User: The target is a Nudix hydrolase domain-containing protein from Methyloceanibacter: MPARVDAWGCEALYTPMAVIDLSAVILYDDQDRILLQHRTDDAPTFPGYWSFFGGGVEPGETLEEAAVREAYEELSYALKAPCHWLSQRFSNAGRAYAQHIFLEPYDGAELILGEGQAMKWFAPNETGVLLMSAHARAAVEALDRWLAWASADVTGEGD

The starting design is a 65-residue minibinder: MRLEIKSKDESKVIEGVTLEEVERMIDDLIIEYIDDPDIEVIELERGNHWTLYFDGVKYELELKQ

Modelled complex:
Amino acid sequence: MPARVDAWGCEALYTPMAVIDLSAVILYDDQDRILLQHRTDDAPTFPGYWSFFGGGVEPGETLEEAAVREAYEELSYALKAPCHWLSQRFSNAGRAYAQHIFLEPYDGAELILGEGQAMKWFAPNETGVLLMSAHARAAVEALDRWLAWASADVTGEGD
Amino acid sequence: MRLEIKSKDESKVIEGVTLEEVERMIDDLIIEYIDDPDIEVIELERGNHWTLYFDGVKYELELKQ
Repeated sequence: MPARVDAWGCEALYTPMAVIDLSAVILYDDQDRILLQHRTDDAPTFPGYWSFFGGGVEPGETLEEAAVREAYEELSYALKAPCHWLSQRFSNAGRAYAQHIFLEPYDGAELILGEGQAMKWFAPNETGVLLMSAHARAAVEALDRWLAWASADVTGEGD
Repeated sequence: MRLEIKSKDESKVIEGVTLEEVERMIDDLIIEYIDDPDIEVIELERGNHWTLYFDGVKYELELKQ
């Protein structure tokens, strides 16, 4: 029986167990706008902030499975092929987090907001006036650069 | 491997660094400042590239062979 090679390989990463894993999803449309959630004013974290859809990874879930579950719970949207784009590390209220961000092109299916007070589409460069956490703002900045690069010639002459 | 570190004013190279050492350094930095009210540590990771925000400064890190 082959040993669990992945398990001993994961030990080499030395990831601390105190890190809380989150999965987030960014839907983007054919105009490179992204869908953001306006959190309720009584949310337990970042009340009233604009943020990504997503949440905690449950025991036994993969990061992708958590993204799929959260998108369904929060938007009634069935992800088809979410692509892990990047991960970010940050702290909040004395806890360390790792947020794993998945991208998916929006297919036009109906969106029904299940949490938060509103949802809205923004071009990444329109988000500067929003109340956002520093980690979310950093991710949107990175996405704006990535989208500008992706729209350039395939020779990589983008920014 | 070598770790290249760039900010808007400086660049630096650290020789003889492994991926696990870079990851531990970032983890240790986050933990060190986890309760600091004035310093927020934010890290973005994609492949062997990291963007690290620390004390209002943006650093780009790349691990090369």

Where does it sit on the target?

Model: All structures and binding outcomes here are computed, and none is measured. The binder's third strand pairs with a target strand, through backbone hydrogen bonds from binder E43 to target R89 and from binder E45 to target S87. The binder's helix meets target Y14 and R89, and the loop after it rests against target S91 and G94 to A96. The binder's sheet also reaches the target helix that carries A134, A138, E141 and R145.

User: What does D27->E do in the binder's helix?

Model: Computed binding goes down. D27 forms a salt bridge with target R89, whereas the variant cannot be placed reliably on the target. Glutamate keeps the charge and adds a methylene, so the extra reach may fit poorly in this particular design.

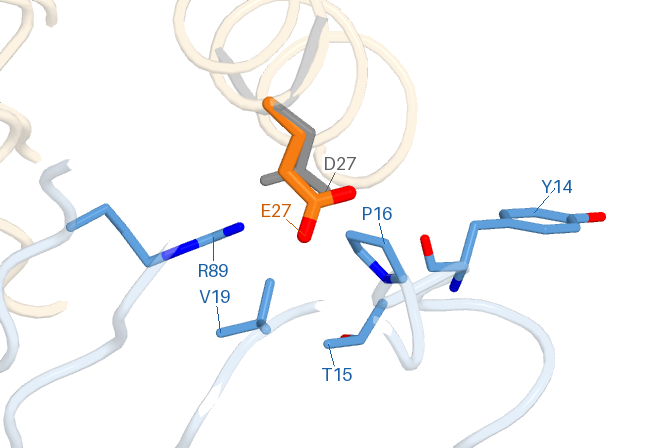
D27->E overlaid on the earlier pose, with the old side chain gray, the new one orange and target Y14, T15, P16, V19 and R89 blue. The close-ups each come from a single predicted structure, whose polar contacts are dashed; only those that persist from model to model count as bonds in the text.

User: And Y53->R, on the fourth strand?

Model: The calculation strongly disfavors it. Y53 lies against target A138 and hydrogen bonds to target E141, and with arginine no dependable binding mode emerges. Arginine could in principle pair with E141, but its flexible, charged chain is probably a poor substitute for a ring covering alanine.

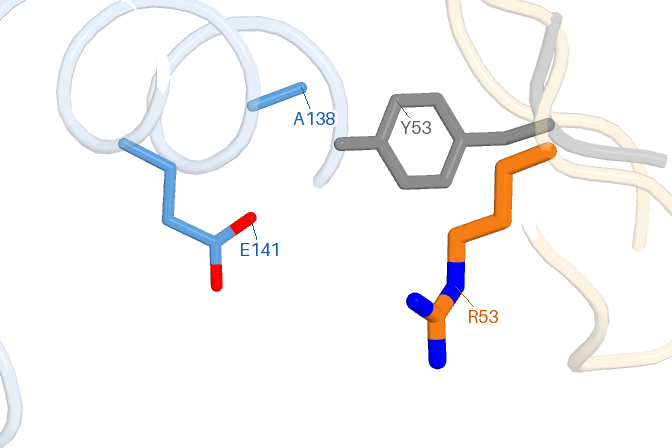
Y53->R overlaid on the earlier pose, beside target A138 and E141.

User: How about E23->F in the helix?

Model: Predicted binding is essentially unchanged, and the swap is not kept. E23 has no consistent partner, and phenylalanine only grazes target R89, probably burying too little surface to matter.

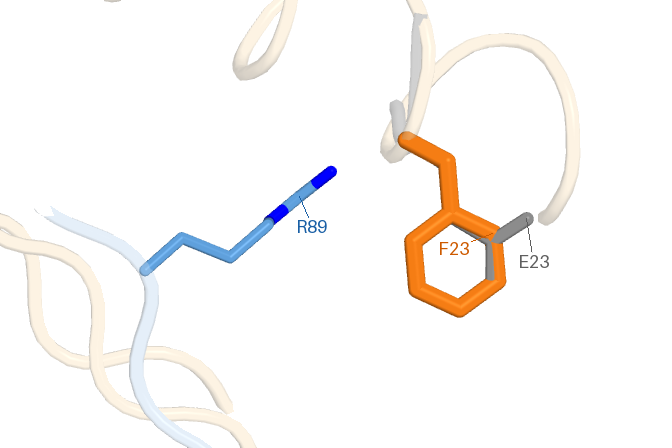
E23->F near target R89, with the old binder overlaid on the new pose.

User: What comes of K58->E, on the fifth strand?

Model: Computed binding stays about level. K58 sits near target R145, another positive charge, but the glutamate makes only marginal contact with it. The hydrogen bonds from binder R46 to target W85 and from binder Y53 to target E141 also disappear, which may offset any relief from repulsion.

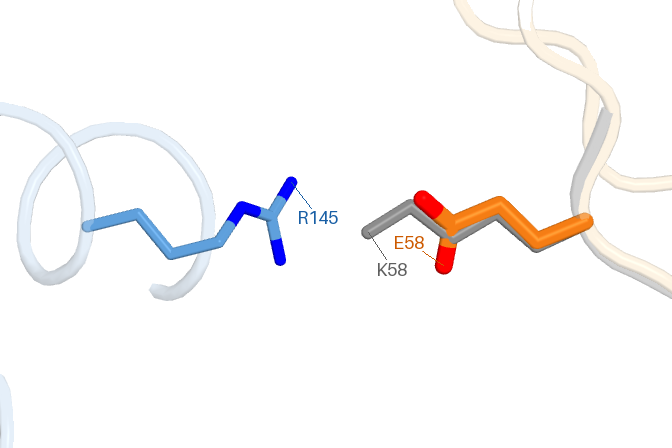
K58->E near target R145, with the old binder overlaid on the new pose.

User: What about D35->E/E43->Y/K58->Y together?

Model: That is a large predicted loss. Beforehand, loop residue D35 brushes target G94, E43 pairs with the backbone of target R89 and leans on that residue, and K58 is near target R145. The variant has no trustworthy placement, and the loss cannot be assigned to any one swap.

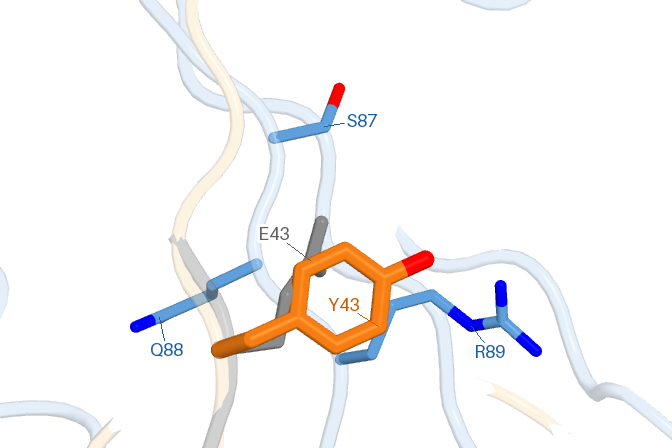
E43->Y overlaid on the earlier pose, beside target S87, Q88 and R89.

User: How does I34->H fare, in the loop after the helix?

Model: Predicted binding is sharply reduced. I34 nestles against target S91, G94, R95 and A96, while the histidine variant finds no convincing position. This patch seems to suit a branched aliphatic side chain better than a flat, polar ring.

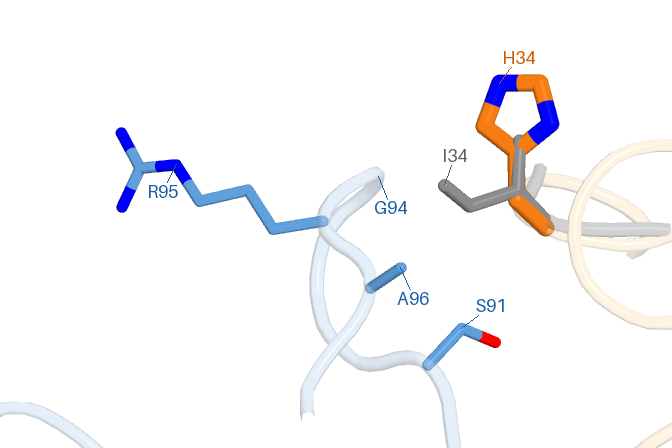
I34->H overlaid on the earlier pose, among target S91, G94, R95 and A96.

User: And I34->V at the same spot?

Model: It is disfavored by the calculation, though less than histidine. Valine touches the same target residues plus M17, but binder Y53 loses its hydrogen bond to target E141. Being a carbon shorter, valine may make the binder settle differently. The starting design remains the running best.

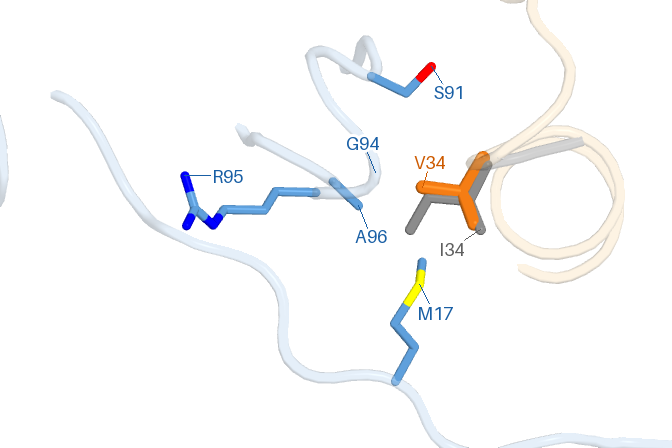
I34->V among target M17, S91, G94, R95 and A96, with the old binder overlaid on the new pose.

User: What happens with V57->K, on the fifth strand?

Model: Computed binding goes up, and this variant becomes the running best. Neither valine nor lysine has a lasting contact with the target. Binder I26 now rests against target R89, but the contacts do not show how the swap brings about the gain.

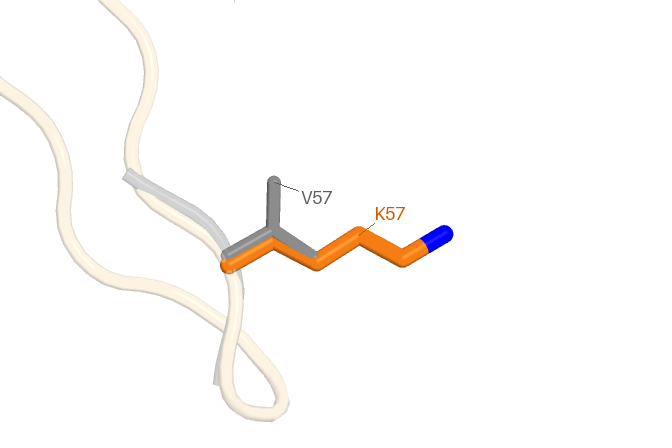
V57->K, with the old binder overlaid on the new pose and no target residue close enough to draw.

User: With K57 in place, what does D28->N do in the helix?

Model: It gives a predicted loss. D28 has no regular target contact, and asparagine merely skims target L13 and Y14. The swap removes a negative charge, but such faint contacts leave the result unexplained.

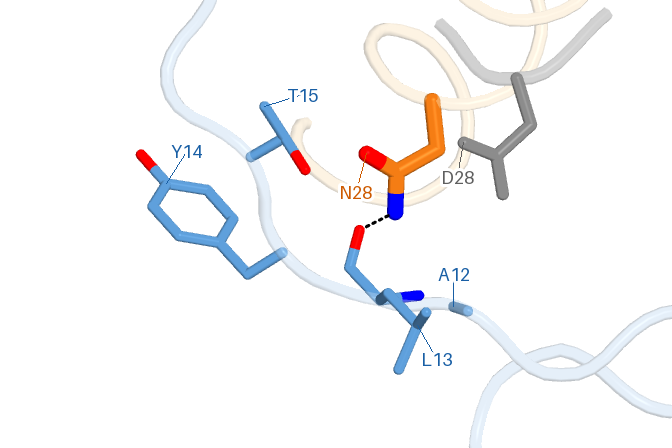
D28->N near target A12, L13, Y14 and T15.

User: And E43->S, on the third strand?

Model: Predicted binding is greatly improved, so S43 joins K57 in the running best. In the preceding design, E43 lies against target R89, forms a salt bridge with it and hydrogen bonds to its backbone. Serine keeps only the backbone-to-backbone bond, and binder I26 also loses its contact with R89. Perhaps a small side chain lets the strands pair with less crowding, and that outweighs the salt bridge.

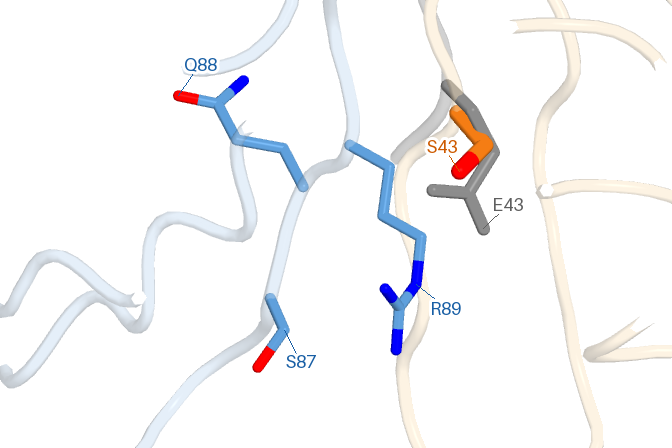
E43->S beside target S87, Q88 and R89.

User: What does S43->K/L44->M/Y59->I do?

Model: Computed binding drops steeply. In the running best, S43 pairs with target R89, L44 sits against target Q88 and A138, and Y59 on the fifth strand has no stable partner. The variant's placement is uncertain. Lysine might repel R89, or methionine might fit the leucine's space poorly, but neither is isolated here.

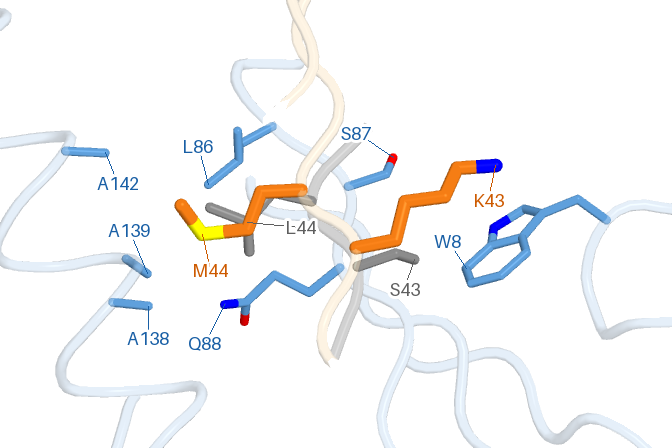
S43->K/L44->M with target W8, L86, S87, Q88, A138, A139 and A142.

User: How about E32->K in the helix?

Model: The calculation shows no clear preference, so E32 stays. Neither side chain engages the target consistently, which may be why reversing the charge is tolerated. Binder Y59 picks up a contact with target W8, to no evident benefit.

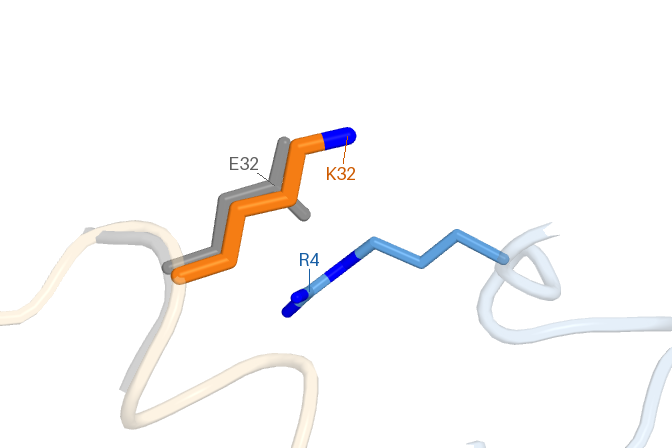
E32->K near target R4.

User: What about R46->D, on the third strand?

Model: Predicted binding is reduced. R46 lies along target W85 and hydrogen bonds to its backbone, whereas aspartate hardly reaches it. A long side chain that can cover tryptophan and donate a hydrogen bond probably serves better than a short acid.

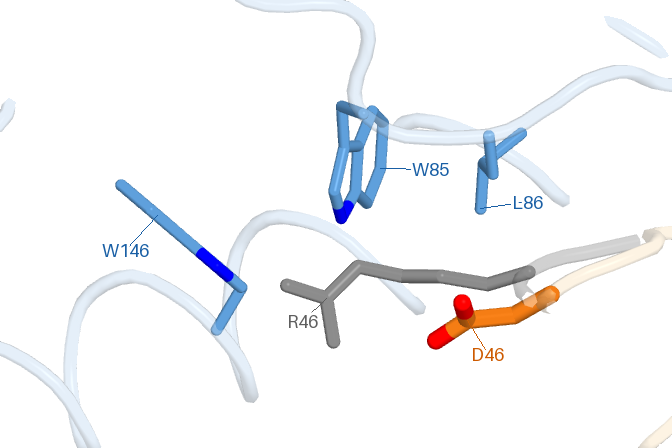
R46->D beside target W85, L86 and W146.

User: Back in the helix, what does D27->Q do?

Model: Computed binding holds about steady, and the swap is not carried forward. D27 both touches target R89 and forms a salt bridge with it. Glutamine gives that up and meets target V19 instead, so the new packing may compensate for the lost charge pair.

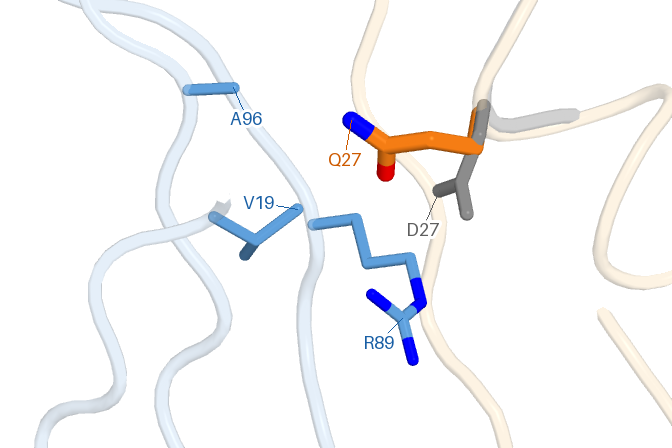
D27->Q with target V19, R89 and A96.

User: And D27->E/D28->N/E45->Q?

Model: This is a predicted gain, and all three swaps enter the running best. E27 keeps the salt bridge with target R89 and reaches target V19. Binder position 28 trades a glancing contact with target R4 for one with target A12. On the third strand, Q45 retains the backbone bond to target S87 and adds a hydrogen bond to R89. Elsewhere, binder I30 gains contact with target S91, and binder R46 with target L86.

D27->E and D28->N are each disfavored alone, which makes it tempting to credit E45->Q. However, those comparisons involve earlier designs without S43, and no variant isolates Q45, so the gain belongs to the combination.

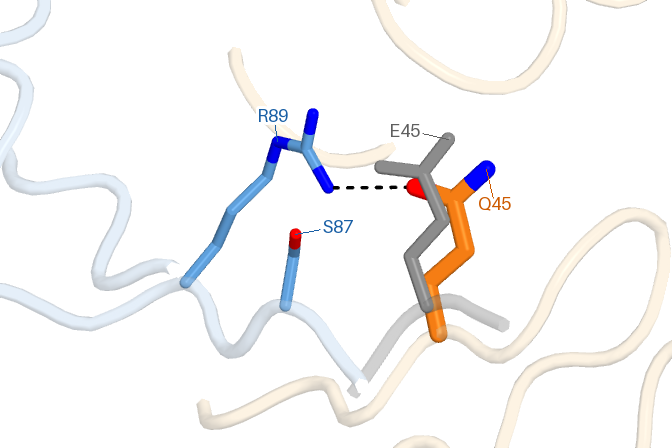
E45->Q beside target S87 and R89.

User: From there, what does Q45->P do?

Model: It is heavily disfavored by the calculation. Q45 hydrogen bonds to target S87 and R89, and the proline variant yields no reliable complex. Proline lacks a backbone NH and fits poorly within strands, so it likely disrupts the pairing with S87, besides removing the side-chain amide.

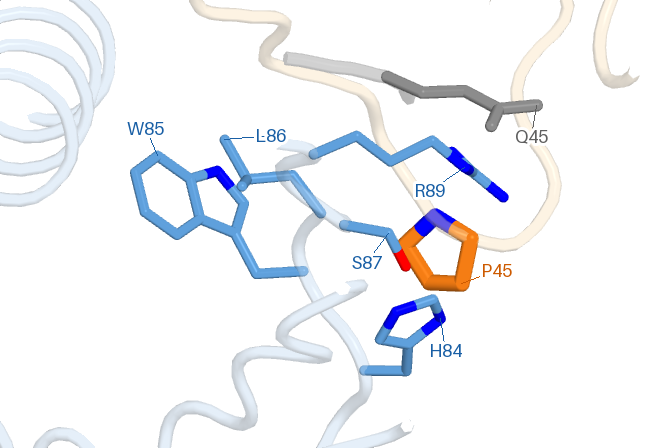
Q45->P overlaid on the earlier pose, beside target H84, W85, L86, S87 and R89.

User: Which design comes out best overall?

Model: The one carrying D27->E/D28->N/E43->S/E45->Q/V57->K: MRLEIKSKDESKVIEGVTLEEVERMIENLIIEYIDDPDIEVISLQRGNHWTLYFDGKKYELELKQ

Its predicted binding is far better than that of the start, and its interface is modelled with confidence.

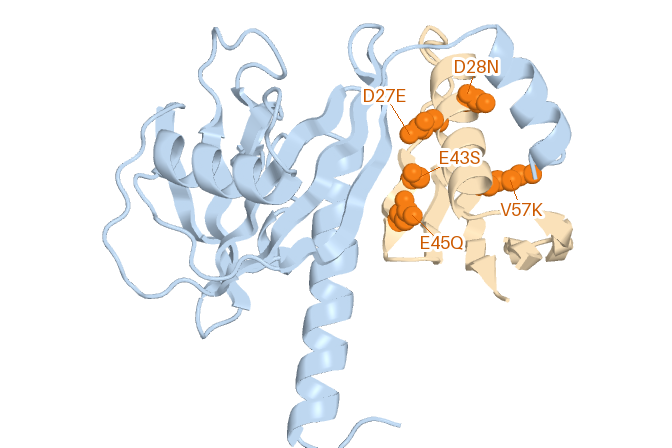
The final complex, with the target pale blue, the binder pale orange and side chains that differ from the start as orange spheres.

User: So what does this target want from a binder?

Model: The predictions favor an intact strand pairing, with binder positions 43 and 45 bonded to the backbone of target R89 and S87. They prefer small serine to glutamate at 43, and favor glutamine at 45 as part of a combination. Along that strand, the best design keeps hydrophobic I42 against target A134 and H135, and L44 against target Q88 and A138, though neither is varied alone. A long arginine at 46 covers target W85 and L86.

Around the strand, they favor tyrosine at 53 over target A138, and isoleucine at 34 against target M17, S91 and G94 to A96. At 27, glutamate reaches both target V19 and R89, but its value depends on the surrounding sequence. Lysine at 57 is favored without any direct contact to explain it.

The predictions argue against proline at 45, arginine at 53, aspartate at 46, and histidine or valine at 34. Reversing the charge at 32 or 58, or adding a ring at 23, brings no clear computed benefit.